User: A glutamate on one of the target's helices sits among the framework and loop residues of a nanobody. The target is the FliG C-terminal domain protein from Leptospira.

Target sequence: MSQEEDEELTLKSFEELSFFDNLALHYLCNETPPQTLALAFMVGDKKVCGSMLGVLEPKRRAFVHDLMTKQQDMPIEKKHAAAQGLLIIAEGLITRKLIRKQGKFYFGTERQ

Starting nanobody: ELQLVESGGGLVQAGGSLTVSCAASGRISSINFMGWSRQAPGKERELVAGINRHGHPTYADSVKGRFTISRDNAKNTLYLQMNSLKPEDTAMYYCAAARVVLDPSGAFEVYAYWGQGTQVTVSG

Co-folded model of the target and the binder:
């Protein structure tokens, strides 16, 4: 029972981030070190990566782009592990209720 | 500290099949990404197949439909089933693993591990 619940709460692939609203992606990007974002964006789904880059402040987006260039020769396994690390951080945000799942979609929790 | 040992390589005729295995010295159930990379002489190393801790696979276009990656967490072993082998698949095949560690400060580390490789040679 606990393993099934863990699997239902786990994000199984990078493409599931396509169901995150912009506030959820904002929280995810803020919790993720820019070096990790840069590695993940090299192997992640292009539409998801574009959405995540789009929620970054312009200065931070430029910094992540620069890191992608500088980290280009990093081992491909590290890039894929960084993409999986993004999912782990996202799962933490869901557990902390900063991101809420409703059906297949994920919404950032608004603060008042 | 995680050690990876590949086996199962050898000489095989074009069109044939071969399975390579990777035994890990520790539990692989929490390893975030495992994969098979290959390197032919004079060529750059390329990732041919990967699998995350939930069993979701990815493949290079050059092997998609011919290769199948799998992991057996109970045996701490990664497999690559290679079918319809071609001479261009000739390479040293390396098992790789990458784990993510969050330290208490919230910093994020990625560690990569490699085996010594197993040679696959496809004749014809």
């Amino acid at each position: 029972m606990s393993q099934e619940e863990d699997e239902e709460l786990t994000l199984k692939s990078f493409e599931e981030l396509s169901f995150f609203d912009n506030l959820a992606l904002h929280y995810l990007c803020n919790e993720t070190p820019p070096q990790t974002l840069a590695l993940a964006f090299m192997v992640g789904d292009k539409k998801v990566c574009g959405s995540m880059l789009g929620v970054l402040e312009p200065k931070r987006r430029a910094f992540v782009h620069d890191l992608m260039t500088k980290q280009q020769d990093m081992p491909i396994e590290k890039k894929h592990a960084a993409a999986q690390g993004l999912l782990i951080i996202a799962e933490g945000l869901i557990t902390r209720k900063l991101i809420r799942k409703q059906g297949k979609f994920y919404f950032g929790t608004e603060r008042q | 500290e995680l050690q990876l040992v590949e086996s199962g390589g050898g000489l095989v005729q074009a069109g044939g099949s071969l399975t390579v295995s990777c035994a890990a010295s520790g539990r692989i159930s929490s390893i975030n990404f495992m994969g098979w990379s290959r390197q032919a002489p004079g060529k750059e190393r390329e990732l041919v197949a990967g699998i995350n801790r939930h069993g979701h696979p990815t493949y290079a276009d050059s092997v998609k439909g011919r290769f199948t990656i799998s992991r057996d967490n109970a045996k701490n072993t990664l497999y690559l089933q290679m079918n319809s082998l071609k001479p261009e698949d000739t390479a040293m095949y390396y098992c790789a693993a990458a784990r993510v560690v969050l330290d208490p400060s919230g910093a994020f580390e990625v560690y990569a591990y490699w085996g010594q490789g197993t040679q696959v040679t496809v004749s014809g």

How do they meet?

Reply: Every structure and outcome here is a computed prediction, and none is a measurement. Numbering is sequential along each chain and follows no antibody scheme. That glutamate, target Glu77, hydrogen-bonds to binder Ser37 and rests against binder Phe33, Ala96, Ala98 and Trp114. CDR3 lies along the helical surface, while CDR2 meets the target loop from Thr10 to Ser13.

User: What does Val110Tyr do in the binder's CDR3?

Reply: The modelled interface improves, making this mutant the best design so far. Valine touches target Lys78 and Ala81. Tyrosine keeps both, reaches target Leu39 and Ala82, and hydrogen-bonds to Thr36, so its greater reach seems useful in this version of the loop.

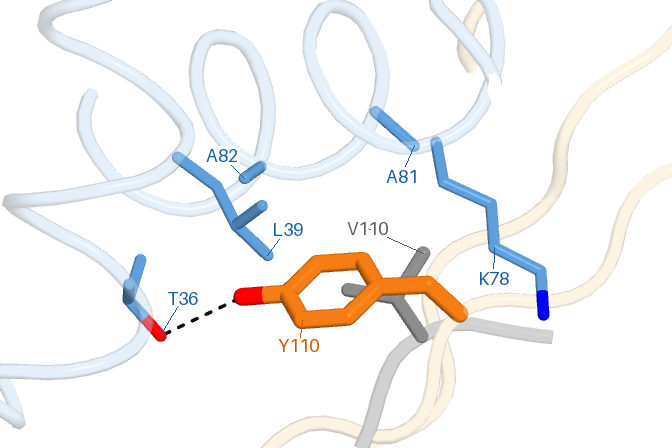
Val110Tyr, with the old side chain gray, the new one orange, and target Thr36, Leu39, Lys78, Ala81 and Ala82 blue. Each close-up shows one of several predicted models, with close polar atoms joined by dashes; the description keeps to bonds found in a majority of the models.

User: What about Phe33Gln with His54Glu?

Reply: The predicted effect is strongly negative. Phe33 in CDR1 lies against target His80, and His54 in CDR2 against target Thr10. With both rings replaced, the nanobody has no reliable placement, and either substitution could be responsible.

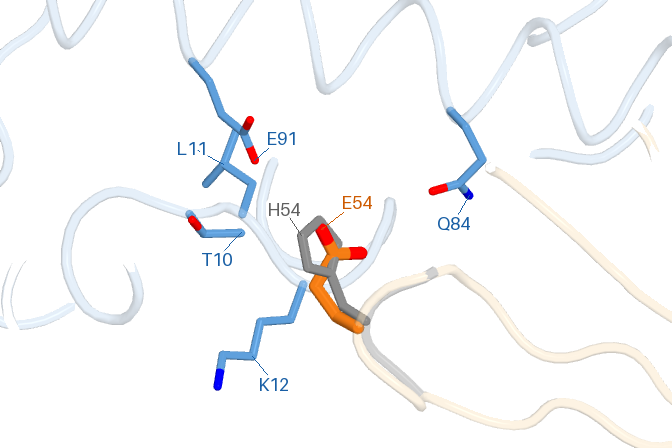
His54Glu, laid onto the earlier design's pose, near target Thr10, Leu11 and Lys12.

User: And Asn52Ser in CDR2?

Reply: It is predicted to impair binding severely. The asparagine hydrogen-bonds to target Gln84 and the backbone of target Lys12. The mutant's position is uncertain, perhaps because serine is too short to link those partners.

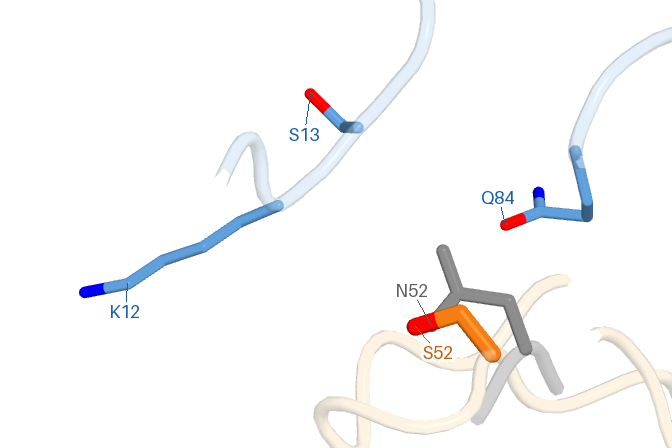
Asn52Ser beside target Lys12, Ser13 and Gln84.

User: How does Phe33Tyr fare with Tyr110Val?

Reply: The pair is predicted to be very damaging. It adds a hydroxyl to the ring beside target His80 and removes the tyrosine that bonds to target Thr36. No dependable complex emerges, and the two effects cannot be separated.

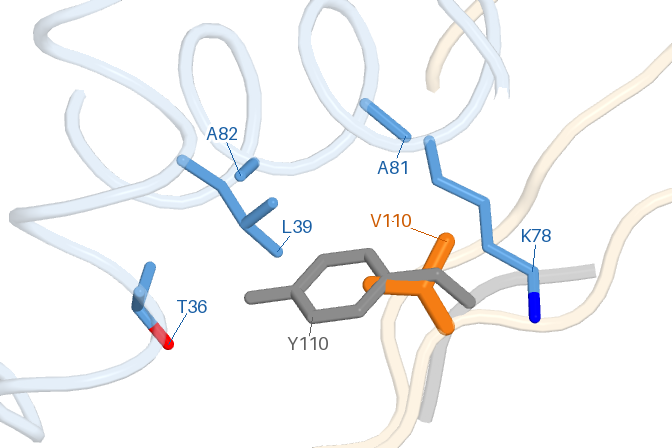
Tyr110Val among target Thr36, Leu39, Lys78, Ala81 and Ala82.

User: What happens with Asn32Asp and Tyr110Trp?

Reply: The modelled interface deteriorates sharply, leaving no clear docking arrangement. Asn32 in CDR1 rests on target Gln84, and aspartate brings a charge there. Tryptophan is bulkier than tyrosine and lacks its hydroxyl for target Thr36. Either change might be the problem.

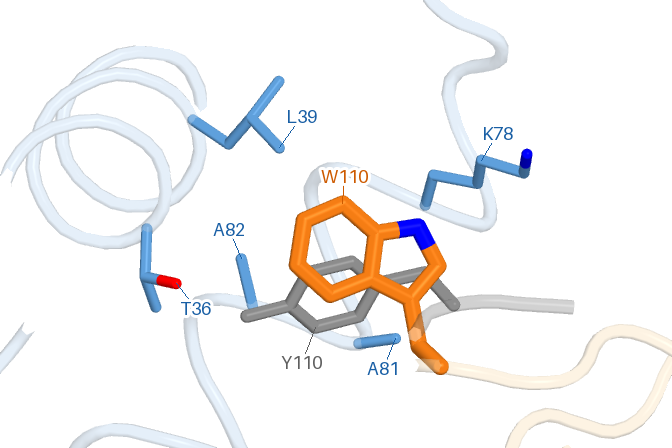
Tyr110Trp among target Thr36, Leu39, Lys78, Ala81 and Ala82.

User: And Asn32Tyr alone?

Reply: Its predicted effect is negative. A large ring replaces the small amide against target Gln84, and the mutant cannot be placed with confidence. The ring may be hard to accommodate there.

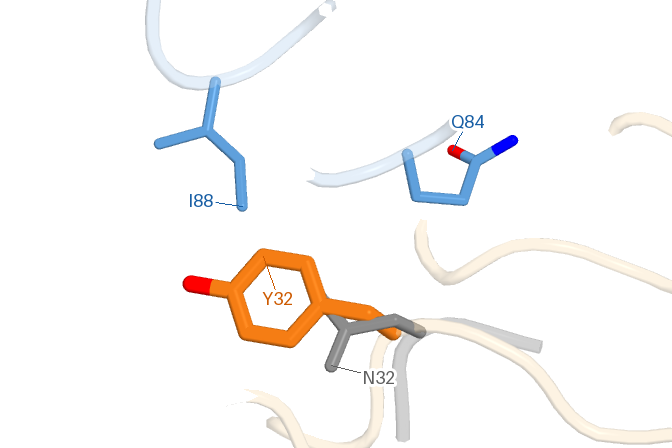
Asn32Tyr near target Gln84 and Ile88.

User: What does Ala98Phe do in CDR3?

Reply: It is predicted to be advantageous, and joins Tyr110 in the best design so far. Like alanine, phenylalanine touches target Glu77, presumably over more surface, but the nanobody shifts. Binder Leu102 gains target Ile88, and binder Phe108 trades target Ile89 for Leu39 and Lys78. Binder Ala96 leaves Glu77, and Tyr110 loses its hydrogen bond to target Thr36. The benefit may come from this wider repacking.

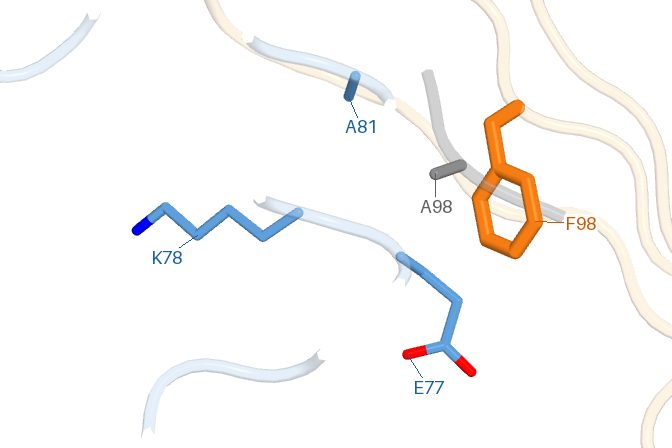
Ala98Phe beside target Glu77, Lys78 and Ala81.

User: How about Ala112Asp, further along CDR3?

Reply: It is predicted to be tolerated, with essentially no change, and is not kept. Neither side chain holds a steady target contact. Elsewhere, target Glu77 gains a hydrogen bond from binder Ser37 and a salt bridge from binder Arg45, while binder Phe108 loses packing, so the changes may cancel.

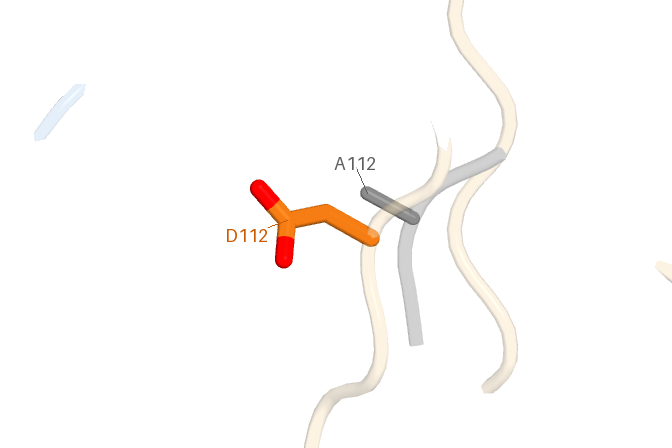
Ala112Asp, with no target residue close enough to be drawn.

User: What about Arg53His in CDR2?

Reply: This substitution is predicted to impair binding greatly. Arginine forms a salt bridge with target Glu91, whereas the mutant has no trustworthy pose. Histidine is shorter and mostly neutral, which suggests that a long, positive side chain suits this acidic neighbourhood.

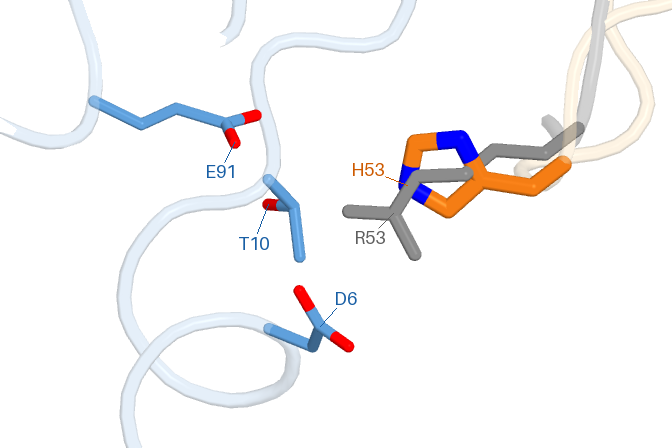
Arg53His near target Asp6, Thr10 and Glu91.

User: And Phe33Thr?

Reply: The modelled interface deteriorates badly, and the nanobody's placement becomes uncertain. Small, branched threonine probably cannot reproduce the broad contact that the phenyl ring makes with target His80.

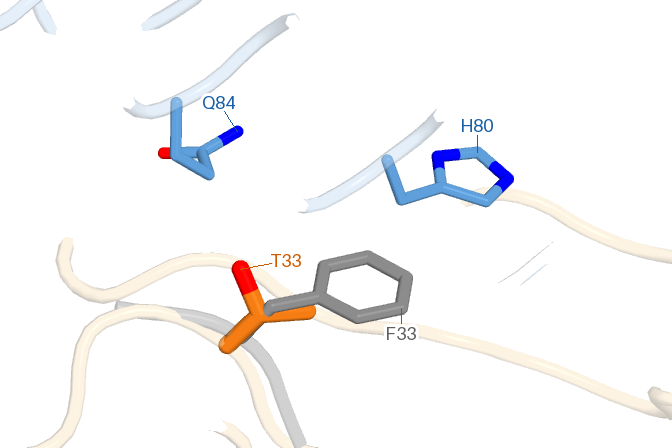
Phe33Thr, laid onto the earlier design's pose, near target His80 and Gln84.

User: What comes of Asn32Ser with Phe98Glu?

Reply: Together they are predicted to be highly damaging. The original residues touch target Gln84 and Glu77 respectively, and the mutant has no settled pose. A glutamate facing Glu77 could be repelled, though the serine may contribute too.

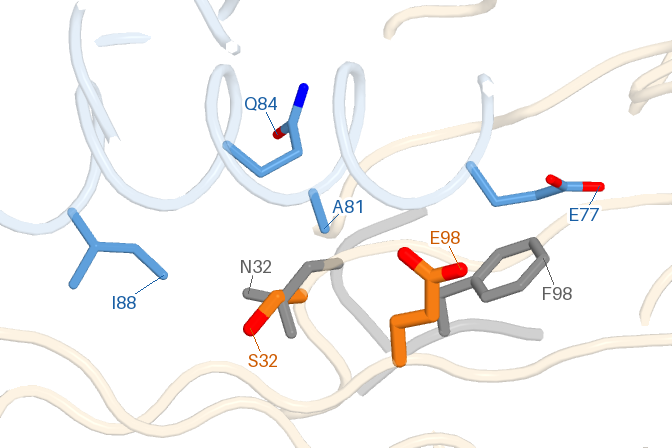
Asn32Ser and Phe98Glu with target Glu77, Ala81, Gln84 and Ile88.

User: How do His54Asn and Leu102Trp fare?

Reply: They have a large negative predicted effect. His54 lies against target Thr10 and Lys12 and hydrogen-bonds to the Leu11 backbone, while Leu102 in CDR3 meets target Ile88 and Ile89. Asparagine may fall short or tryptophan may crowd the helix, but there is no reliable complex to decide between them.

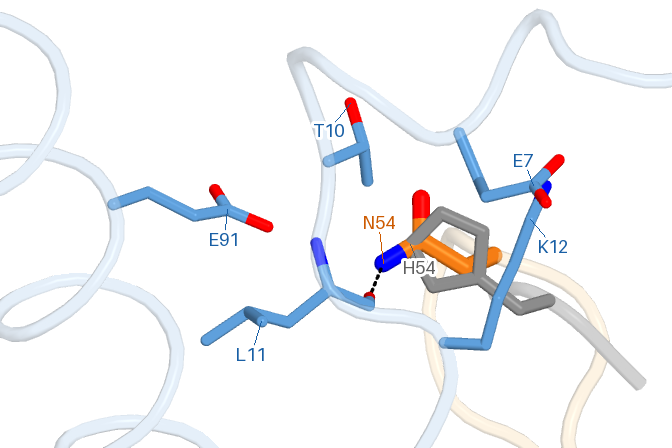
His54Asn near target Thr10, Leu11 and Lys12.

User: And Phe33Tyr with Arg53Met?

Reply: Binding is predicted to be severely impaired, with no convincing docking. The ring against target His80 gains a hydroxyl, and methionine removes the charge that pairs with target Glu91. Both mutants containing Tyr33 fare badly, but neither isolates it.

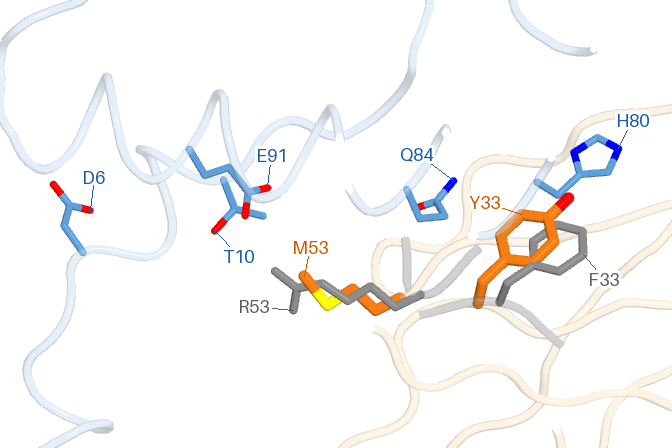
Phe33Tyr and Arg53Met with target Thr10, His80, Gln84 and Glu91.

User: What about Gly106Ala with Tyr110Phe, both in CDR3?

Reply: The modelled interface deteriorates greatly. Glycine grazes target Pro33, Thr36 and Ile89, and alanine only Pro33. Phenylalanine keeps target Lys78 and Ala81 and adds Ala82. The nanobody shifts, making some new contacts but separating binder Asn32, Leu47 and Val100 from target Gln84, Ile76 and Ala81 respectively. Those losses may matter, though neither substitution can be singled out.

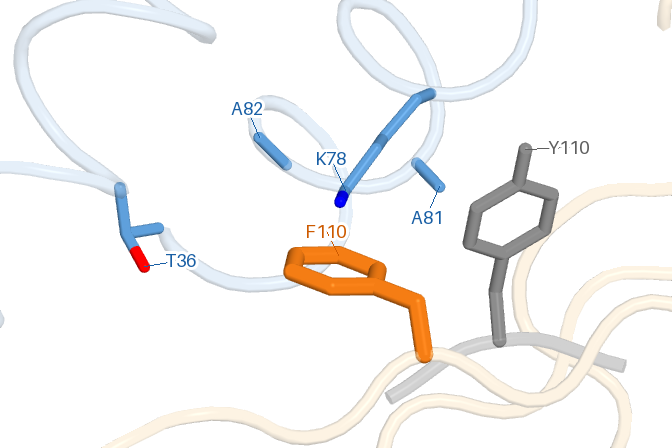
Tyr110Phe beside target Thr36, Lys78, Ala81 and Ala82.

User: What does Phe108Val in CDR3 do together with Ala112Asp?

Reply: The pair is predicted to improve binding, and both enter the best design so far. Phe108 spans target Thr36, Leu39, Lys78, Ala81 and Ala82, whereas valine touches target Pro33. Position 112 still has no steady partner. Binder Phe33 gains target Gln84, and binder Ser37 and Arg45 bond to target Glu77. Since Ala112Asp alone is neutral, the smaller valine may help the nanobody settle, possibly in concert with the aspartate.

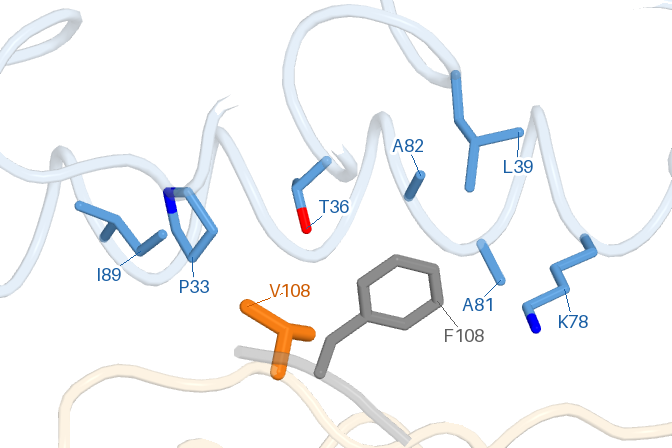
Phe108Val near target Pro33, Thr36, Leu39, Lys78 and Ala81.

User: And Thr58Asn in CDR2?

Reply: It is predicted to be damaging. Both side chains only brush target His80, so the contacts do not explain the result.

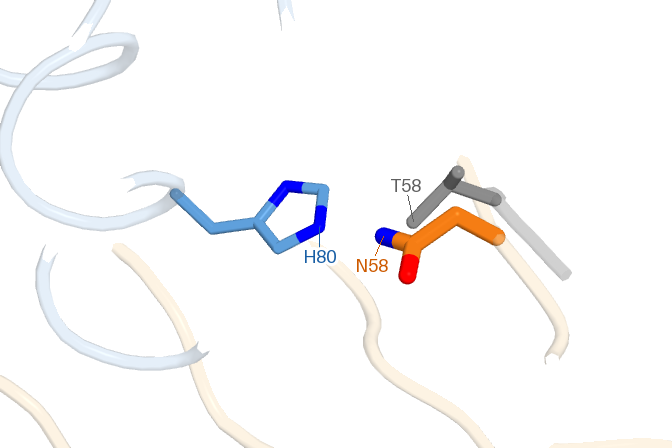
Thr58Asn beside target His80.

User: How about Arg53Lys with Tyr110Val?

Reply: The predicted effect is positive, and both are kept. By now Arg53 only grazes target Thr10 and Glu91, and lysine retains the charge without a steady contact. Val110 keeps target Ala81 but gives up Lys78, Ala82 and the hydrogen bond to Thr36. Binder Val108 moves from target Pro33 to Gly85, and binder Phe33 leaves target Gln84. These contacts do not readily explain the gain, and neither substitution can take sole credit. Tyrosine's earlier advantage may depend on the surrounding loop.

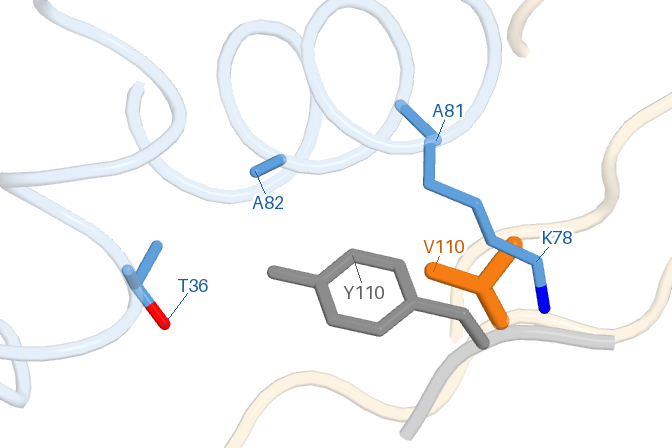
Tyr110Val beside target Thr36, Lys78, Ala81 and Ala82.

User: Which design is best overall?

Reply: That mutant is, with a modelled interface far better than the starting one. It carries Arg53Lys, Ala98Phe, Phe108Val and Ala112Asp, with position 110 back at valine.

Final sequence: ELQLVESGGGLVQAGGSLTVSCAASGRISSINFMGWSRQAPGKERELVAGINKHGHPTYADSVKGRFTISRDNAKNTLYLQMNSLKPEDTAMYYCAAFRVVLDPSGAVEVYDYWGQGTQVTVSG

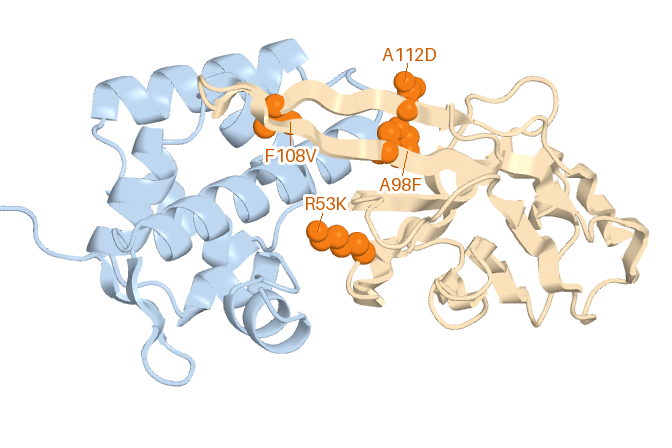
The whole final complex, with the target pale blue, the binder pale orange and the side chains that differ from the start as orange spheres.

User: What does this target want from a binder?

Reply: The predictions favor surrounding target Glu77 with binder Leu47, Phe98 and Trp114, plus a hydrogen bond from Ser37. Nearby, they favor binder Phe33 and Thr58 against target His80, and binder Asn32 against target Gln84. The target's loop suits polar side chains: binder Asn52 bonds to its Lys12 backbone, while binder His54 and His56 cover its Thr10, Lys12 and Ser13. Aliphatic CDR3 residues, Val100, Leu102, Val108 and Val110, cover the helical patch of target Thr36, Ala81, Gly85, Ile88 and Ile89. Binder position 53 appears to prefer a long, positive side chain, even without a steady salt bridge.

In the binder, the predictions argue against tyrosine at 32, threonine at 33, serine at 52, histidine at 53 and asparagine at 58. Acidic residues at 32, 54 and 98 also look unfavorable, though only in paired substitutions. Added bulk in CDR3 needs judging position by position, since the best modelled interface has a ring at 98 but compact valines at 108 and 110.